Designing a minibinder against an AbiEii/AbiGii family toxin

The surface covered here has two main parts: a gap between beta strands, lined with hydrophobic side chains, and a neighboring helical face rich in leucine, methionine and tyrosine. It belongs to a bacterial nucleotidyl transferase of the AbiEii/AbiGii toxin family. A 70-residue minibinder threads a strand into the gap, making backbone hydrogen bonds on both sides, and lays two helices across the face.

Target sequence: MTDYLHNHPNFNDLILILSNELSISPVLIVKDYWIMHCLYGLQSQGLDFQMKGGTSLSKGYNLIQRFSEDIDILIEPPKEISVYVGRNQNKDIHRDSRRHFYDWLAQNIKIDGILKSERDTVFDDDKYRSGGIRLYP

Starting binder: MLRIELLDDDDDDEEEEEERREGKEILKRFLKPLEKLAKLAKRKLGSPDVISSIREIIRFFAEDYLKKDQ

Computed backbone of the complex, before any changes:
Amino acid sequence: MTDYLHNHPNFNDLILILSNELSISPVLIVKDYWIMHCLYGLQSQGLDFQMKGGTSLSKGYNLIQRFSEDIDILIEPPKEISVYVGRNQNKDIHRDSRRHFYDWLAQNIKIDGILKSERDTVFDDDKYRSGGIRLYP
Amino acid sequence: MLRIELLDDDDDDEEEEEERREGKEILKRFLKPLEKLAKLAKRKLGSPDVISSIREIIRFFAEDYLKKDQ
């Protein structure tokens, strides 16, 4: 049994102590913890991915400081799932295969401490080359 | 929120290389508070078992992922 820090009864106390030491909101520290835990959980499930730089965060927000909670990743679909990723594969069957992959992720991500994983369509393009998943601790 | 793009068969230009570099910088930003949390947990709780998972996460990203060439 792997013992994760978020399962320790003093986890929130540690977050508050660190928040005070660094002068950083405890919400942001908790978010950073869960982001890293979730990324490691994806890797542990055998998903092959790379981090991307977010395109939306650096522009237009100089006036309002905003920490993005969105994590941009490039994923290679598992070979067991038929997903058509070729640049010219834009027929309905190809797009449906990509949409199905995002649905599969929402149903098959299993990470300790994540109570719910659901499909988010806000970032879908019309060709389903991008999609979204919400993870809830 | 995970924003997911599918890795296609054919993108290795300079713009993608810069996006991967930016992704590594973002990961370093997330990793830094995690390292400090691990140090605090070791000091306050004293149990190595409690921090073993967080140390493994730190080790994987700091040593395997960030040191990987493109």

All structures and outcomes described here come from computation, and none has been measured. Each variant is built on and compared with the reference, the best design so far, beginning with the starting binder. Substitutions always name binder residues.

Q: What does Asp11Glu + Glu22Gly + Leu40Tyr + Leu45Phe do? Binder Leu40 rests on target Leu14, Ile17 and Leu18, and binder Leu45 on target His8, Asn10 and Leu14. The two acidic residues make little contact.

A: The variant ranks far lower, with no reliable placement on the target. Two aromatic rings may crowd the patch around target Leu14, though glycine could also destabilize the first helix.

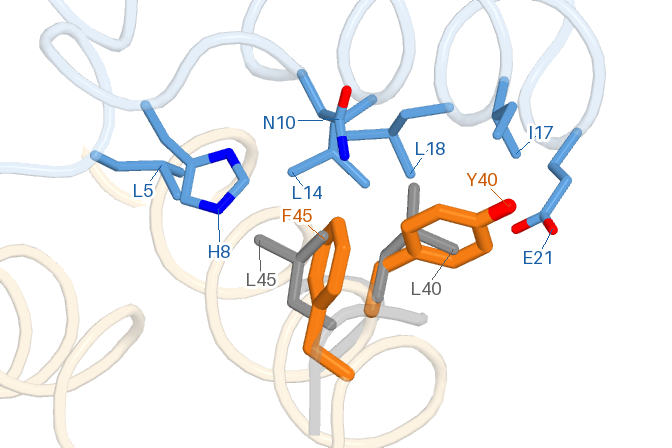
Leu45Phe and Leu40Tyr are laid onto the reference pose near target His8, Leu14 and Leu18, with old side chains gray, new ones orange and target residues blue. Each close-up shows one of several predicted models, with close polar atoms joined by dashes; some don't hold up in repeat predictions, and the text doesn't count them.

Q: How does Leu6Ile + Lys36Phe + Phe61Leu fare? Leu6, on the binder strand, fills a pocket including target Arg98, Phe101 and Tyr102. Binder Lys36 touches target Leu22, and binder Phe61 meets target Met36, Leu39 and Tyr40.

A: Predicted binding weakens greatly, and no dependable complex forms. Reshaping one hydrophobic contact while shrinking another may loosen strand and helix together.

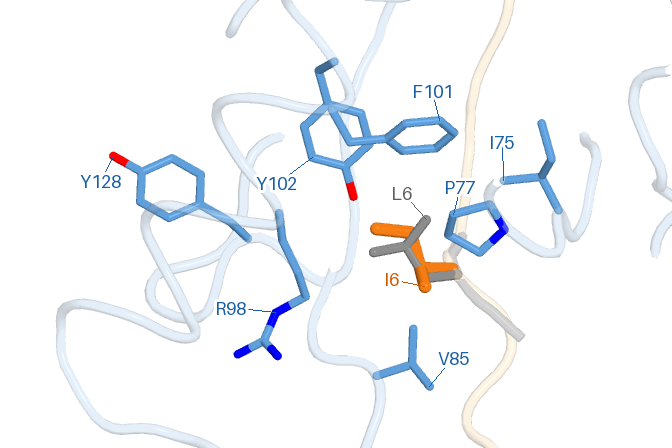
Leu6Ile is shown among target Arg98, Phe101 and Tyr102.

Q: What about Phe30Ala + Val50Ile + Phe60Tyr? In the binder helices, Phe30 contacts target Asp32, Ile35, Met36 and Ile71, while Val50 touches target Leu5 and Phe60 lies against target Tyr40 and Gln43.

A: It ranks higher and becomes the reference. Binder Ile50 adds target Asp3, Tyr4 and His8, binder Tyr60 keeps the old ring's partners, and binder Ala30 touches target Leu57. Fuller packing near the target's N-terminus may help, but no substitution can be credited alone.

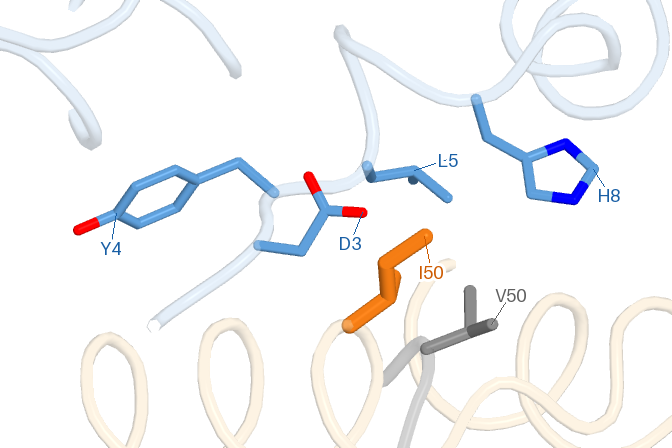
Val50Ile sits beside target Asp3, Tyr4, Leu5 and His8.

Q: What follows from Glu19Lys + Glu22Ala + Leu27Tyr? On the binder's first helix, Glu19 forms a salt bridge with target Lys52, while Glu22 grazes target Gly53 and Leu27 contacts target Met36 and Met51.

A: This set is predicted to weaken binding sharply. Binder Lys19 puts a positive charge beside target Lys52, plausibly turning attraction into repulsion. Binder Tyr27 also trades target Met36 for Leu39.

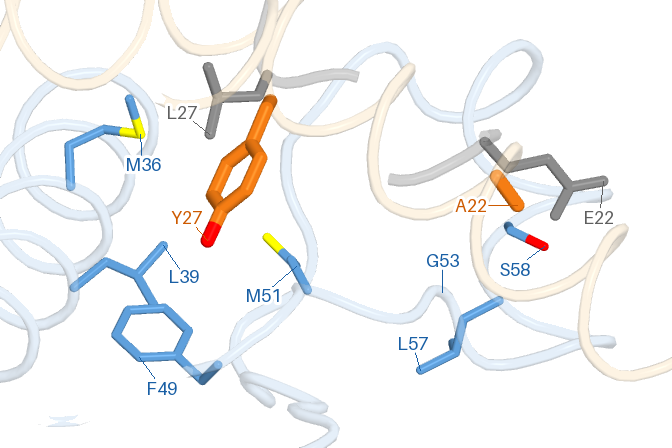
Leu27Tyr and Glu22Ala appear with target Met36, Leu39, Met51 and Gly53.

Q: How does Ile4Asn + Leu40Tyr + Phe61Met compare? Ile4, midway along the binder strand, nestles against target Ile73, Ile75 and Tyr102. Binder Leu40 covers target Leu14 and Ile17, and binder Phe61 covers target Met36, Leu39 and Tyr40.

A: It ranks much lower and cannot be placed with confidence. Polar asparagine probably suits the oily pocket poorly, although both helical contacts change too.

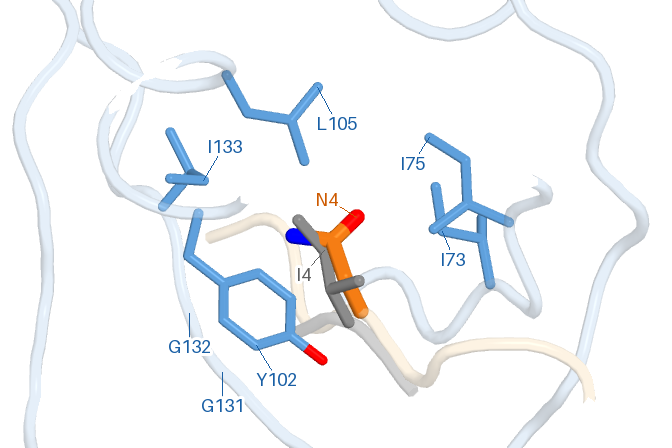
Ile4Asn is drawn with target Ile73, Ile75 and Tyr102.

Q: What happens with Leu40Met + Glu56Asp + Asp69Gln? Binder Leu40 sits on target Leu14 and Ile17, binder Glu56 hydrogen-bonds to target Tyr40, and binder Asp69 has no stable partner.

A: Predicted binding is far weaker, with the pose unresolved. Even conservative substitutions alter geometry: aspartate may fall short of the tyrosine, and flexible methionine may fit less snugly than leucine.

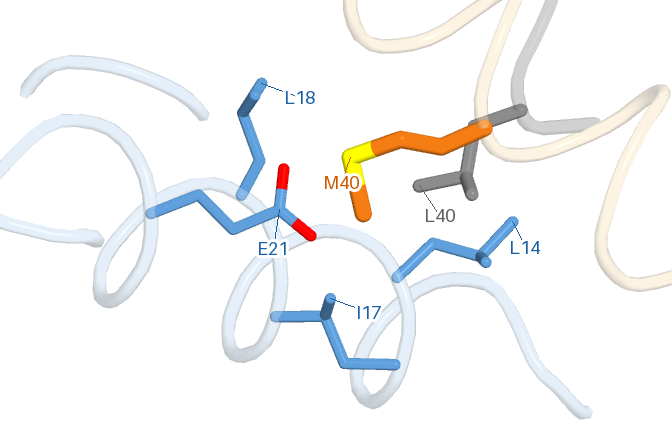
Leu40Met faces target Leu14, Ile17 and Leu18.

Q: What does Asp8Val + Arg20Val + Ser53Tyr do? Binder Asp8 touches target Val85, and binder Arg20 touches target Gln50. Binder Ser53 rests on target Tyr4 and hydrogen-bonds to the backbone of target Asp3.

A: The variant ranks about the same, so the reference stays. Binder Tyr53 reaches target Thr2 and Tyr40 and hydrogen-bonds to His37 instead of Asp3. Binder Val20 keeps its partner, while Val8 makes only glancing contact. Gains may be offset by binder Asp49 approaching the similarly charged target Asp3.

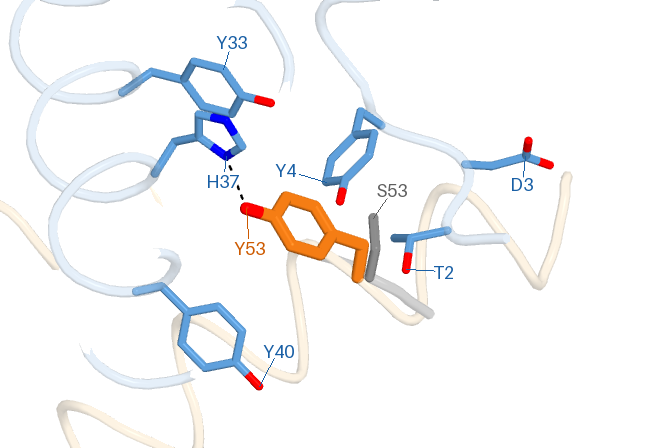
Ser53Tyr is shown with target Thr2, Tyr4, His37 and Tyr40.

Q: And Leu6Gln + Ile26Thr + Leu37Val? Binder Leu6 occupies the pocket at target Phe101 and Tyr102. Binder Ile26 contacts target Gly53 and Leu57, and binder Leu37 contacts target Leu5, Ile15 and Leu18.

A: This ranks far lower, without a trustworthy pose. Burying glutamine's amide is probably costly, and the smaller helix residues offer less hydrophobic surface.

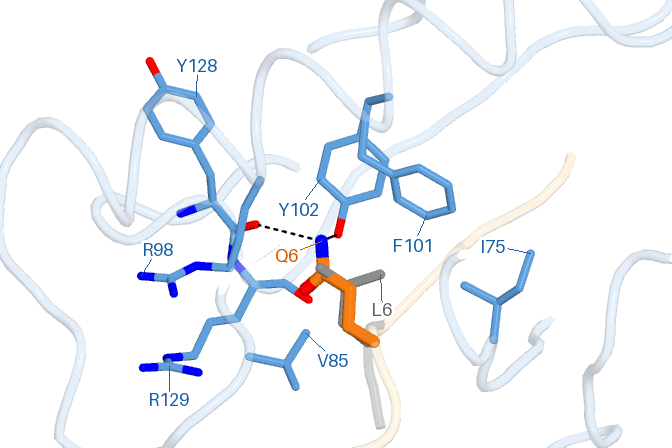
Leu6Gln appears among target Val85, Phe101 and Tyr102.

Q: How does Leu6Gln + Glu16Ser + Asp49Ser + Phe61Gln fare? Binder Leu6 fills that same pocket, and Phe61 lies on target Met36, Leu39 and Tyr40. Binder Glu16 only brushes target Leu74, as binder Asp49 does target Met1 and Asp3.

A: Binding is predicted to weaken greatly, and the binder's position is uncertain. Making two hydrophobic contacts polar seems a likelier cause than trimming the peripheral acids.

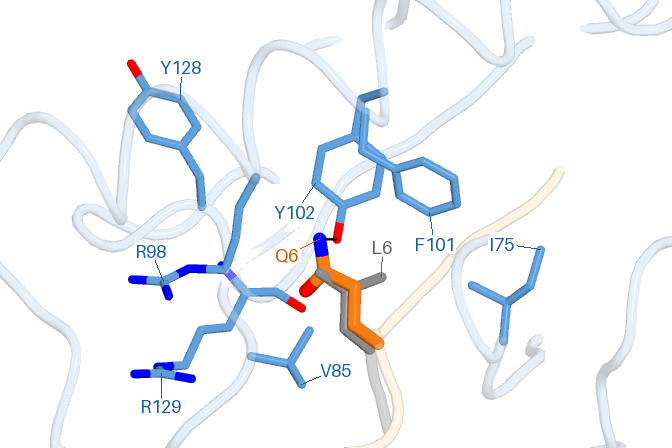
Leu6Gln is viewed against target Arg98, Phe101 and Tyr102.

Q: What comes of Ile26Gln + Ile50Val + Ser53Asp + Tyr60Phe? Binder Ile26 touches target Gly53 and Leu57. On the second helix, Ile50 and Ser53 engage the target around Asp3 and Tyr4, while binder Tyr60 meets target Tyr40 and Gln43.

A: It ranks much lower. Binder Gln26 skims target Met51 and Ser56, the other three lose steady contact, and binder Glu56 and Phe61 release target Tyr40. The second helix seems to loosen, perhaps because the new aspartate repels target Asp3.

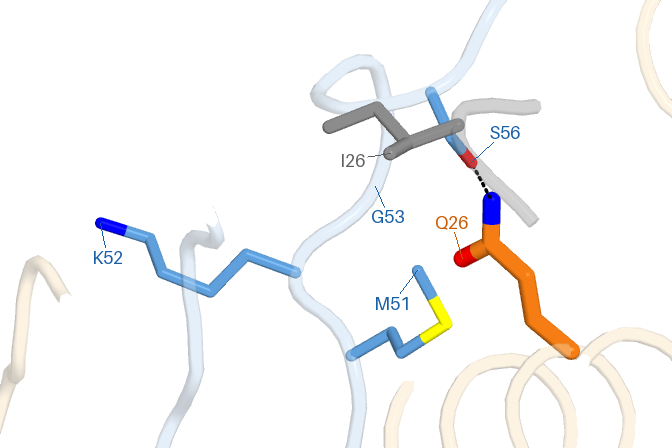
Ile26Gln is shown near target Met51 and Ser56, with the reference binder laid onto the variant's pose.

Q: What about Glu16Asn + Leu40Lys + Asp69Ser? Binder Leu40 contacts target Leu14 and Ile17, whereas binder Glu16 and Asp69 scarcely engage the target.

A: Predicted binding drops steeply, leaving no reliable complex. A charged lysine is probably a poor match for this nonpolar patch.

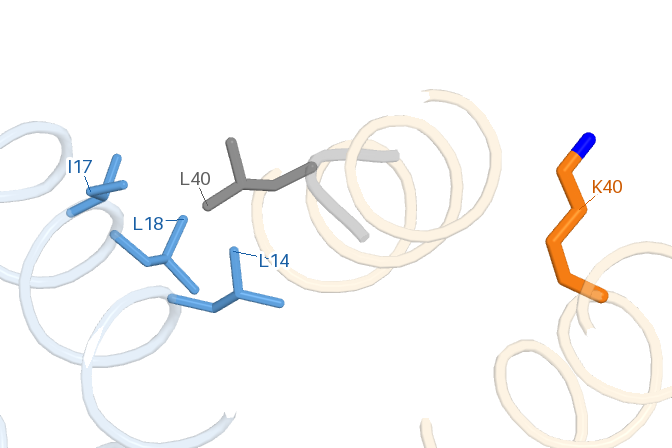
Leu40Lys is laid onto the reference pose beside target Leu14, Ile17 and Leu18.

Q: How does Leu34Ala + Leu37Val + Leu40Tyr + Leu45Met compare? Binder Leu34 touches target Met36, and the other three leucines cover a patch including target Leu5, Leu14, Ile17 and Leu18.

A: The variant ranks far lower and finds no convincing pose. Shrinking two side chains while enlarging another may spoil the fit of this leucine ridge.

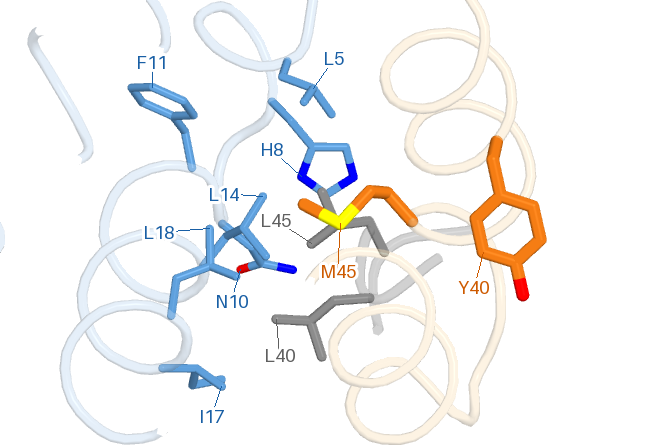
Leu45Met and Leu40Tyr are drawn with target His8, Leu14 and Ile17.

Q: What happens with Leu7Lys + Asp10Glu + Ile26Gln + Pro33Ile? In the binder loop, Leu7 touches target Leu74 and Glu76, while Asp10 meets target Arg87. In the first helix, Ile26 contacts target Gly53 and Leu57, while Pro33 touches target Leu22.

A: This is predicted to strengthen binding, and all four substitutions carry forward. Binder Glu10 forms a salt bridge with target Arg87, and binder Lys7 retains the leucine's contacts. Binder Gln26 only grazes the target, and Ile33 meets target Ile29. The longer acid may help, as may removing a proline from the helix: nearby, binder Leu34 gains target Tyr33, and binder Lys36 and Leu40 gain target Leu18.

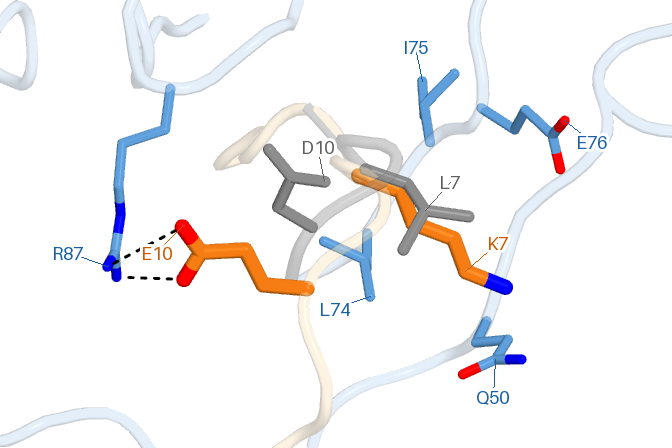
Leu7Lys and Asp10Glu appear with target Leu74, Glu76 and Arg87.

Q: What does Leu34Ala + Leu45Tyr + Ile57Val do? Binder Leu34 contacts target Tyr33 and Met36, binder Leu45 target His8 and Leu14, and binder Ile57 target Met36 and Tyr40.

A: It ranks much lower. Binder Ala34 loses target Tyr33, binder Tyr45 swaps target His8 for a hydrogen bond to Asn10, and binder Val57 keeps its partners. Thinner packing around target Met36 may outweigh the new bond. Binder Arg3 also loses a salt bridge to target Asp72.

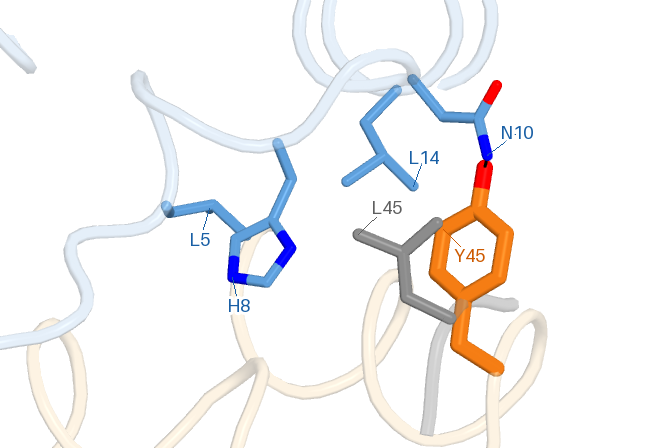
Leu45Tyr sits near target His8, Asn10 and Leu14.

Q: And Arg3Tyr + Glu5Ala + Tyr60Leu? Salt bridges link binder Arg3 to target Asp70 and Asp72, and binder Glu5 to target Lys52. Binder Tyr60 rests on target Tyr40 and Gln43.

A: The variant ranks lower. The salt bridges vanish, though both strand positions keep their backbone hydrogen bonds and binder Leu60 keeps its partners. Charge pairing therefore seems to add something beyond backbone pairing.

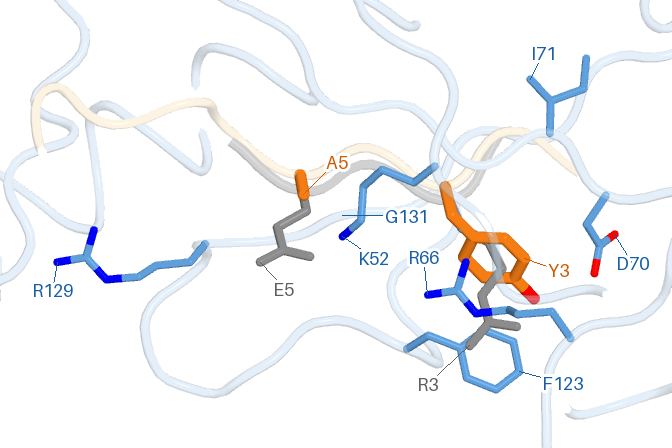
Arg3Tyr and Glu5Ala are shown with target Lys52, Asp70 and Phe123.

Q: How does Ile4Val + Glu22Arg + Asp69His fare? Binder Ile4 sits against target Ile73, Ile75 and Tyr102, binder Glu22 touches target Gly53, and binder Asp69 lacks a steady partner.

A: It ranks higher and takes over as the reference. Binder Val4 keeps the pocket contacts and adds target Leu105, binder Arg22 adds target Thr55, and binder His69 reaches target Gln50. Valine preserves the branched, nonpolar character that suits a strand, but the gain could come from any of the three.

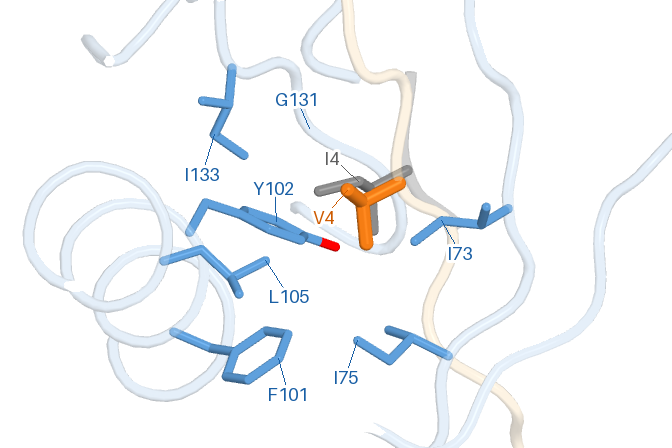
Ile4Val is drawn among target Ile73, Ile75, Tyr102 and Leu105.

Q: What follows from Gln26Val + Ser53Phe + Lys68His? Binder Gln26 touches target Met51, binder Ser53 hydrogen-bonds to the backbone of target Asp3, and binder Lys68 forms a salt bridge with target Asp48.

A: Predicted binding weakens sharply. Binder Val26 keeps its contact, but His68 loses the salt bridge. Binder Phe53 lies on target Tyr4 and Tyr40 without the hydrogen bond that serine or tyrosine can supply. These polar losses may explain the drop.

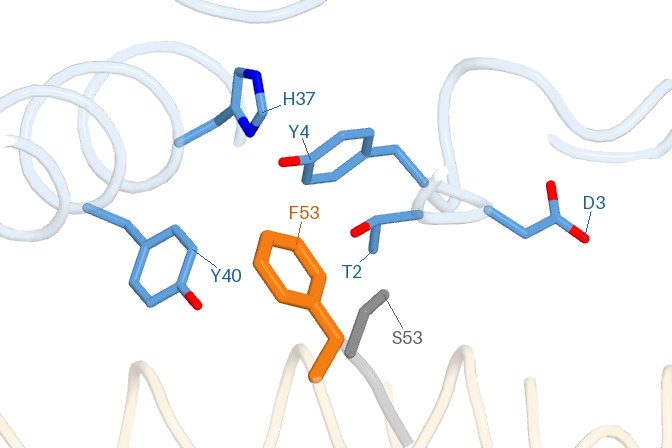
Ser53Phe appears beside target Asp3, Tyr4 and Tyr40.

Q: What about Leu6Ile + Glu19His + Leu27Tyr + Leu45Glu? Binder Leu6 fills the pocket at target Phe101, and binder Glu19 shares a backbone hydrogen bond with target Gly53. Binder Leu27 contacts target Met36 and Met51, and binder Leu45 target His8 and Leu14.

A: It ranks far lower, although the first three positions keep most contacts and binder Lys7 gains a salt bridge to target Glu76. Binder Glu45 abandons its hydrophobic seat to hydrogen-bond with target Asn10. That may contribute, but the contacts do not clearly explain so large a fall.

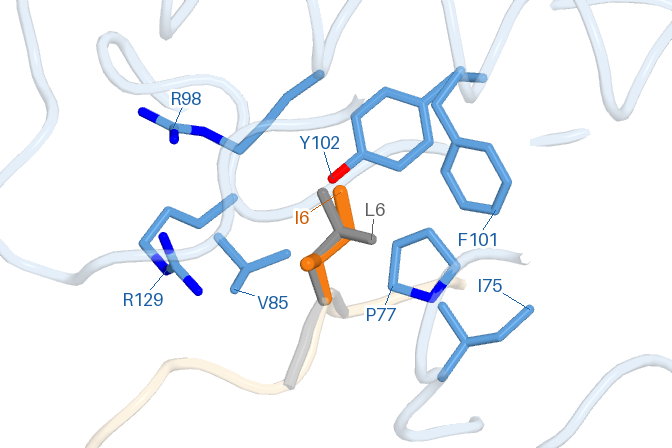
Leu6Ile is shown with target Pro77, Phe101, Tyr102 and Arg129.

Q: What does Arg29Lys + Ala41Arg + Leu45Ala do? Binder Arg29 brushes target Asp32, binder Ala41 lightly touches target Leu5 and Leu14, and binder Leu45 covers target His8 and Leu14.

A: Binding is predicted to be much weaker, with no dependable pose. Arginine may be too large and charged for this site, while alanine at binder position 45 would remove packing.

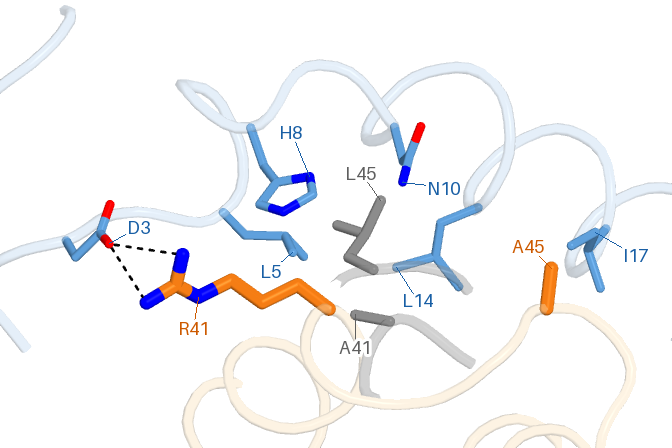
Ala41Arg and Leu45Ala are drawn near target Leu5, His8 and Leu14.

The best design overall carries Ile4Val + Leu7Lys + Asp10Glu + Glu22Arg + Ile26Gln + Phe30Ala + Pro33Ile + Val50Ile + Phe60Tyr + Asp69His. It ranks far higher than the starting binder, and its interface is predicted with confidence.

Final binder: MLRVELKDDEDDDEEEEEERRRGKEQLKRALKILEKLAKLAKRKLGSPDIISSIREIIRYFAEDYLKKHQ

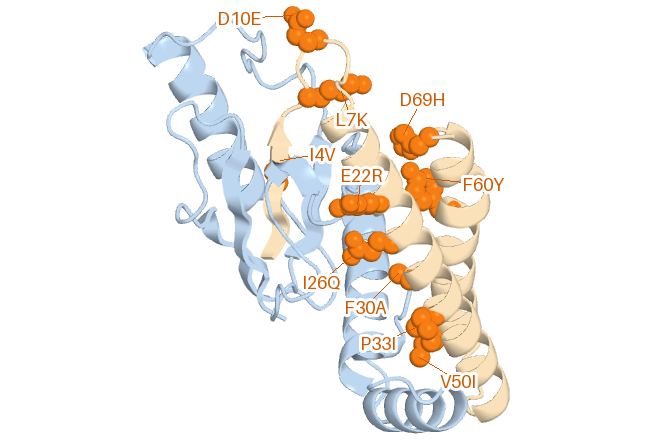
The whole final complex shows the target in pale blue and the binder in pale orange, with side chains that differ from the start as orange spheres.

What does this target want? Because substitutions come in groups, preferences at single positions remain inferences. The predictions favor a binder strand paired on both edges, with leucine at positions 2 and 6 and valine or isoleucine at 4. Between them, binder Arg3 and Glu5 complement target Asp70 and Lys52.

On the binder helices and their connecting loop, they favor leucines at 27, 34, 37, 40 and 45, isoleucines at 33, 50 and 57, and aromatic rings at 60 and 61. Position 30 can be small. Hydrogen-bonding side chains at 53 and 56 and lysine at 68 complete the favored surface.

The predictions argue against polar residues at binder positions 4, 6 and 61, and against reshaping the ridge over target Leu14: every variant replacing binder Leu40 or Leu45 ranks far lower. They also suggest keeping positive charge away from target Lys52 and negative charge away from target Asp3.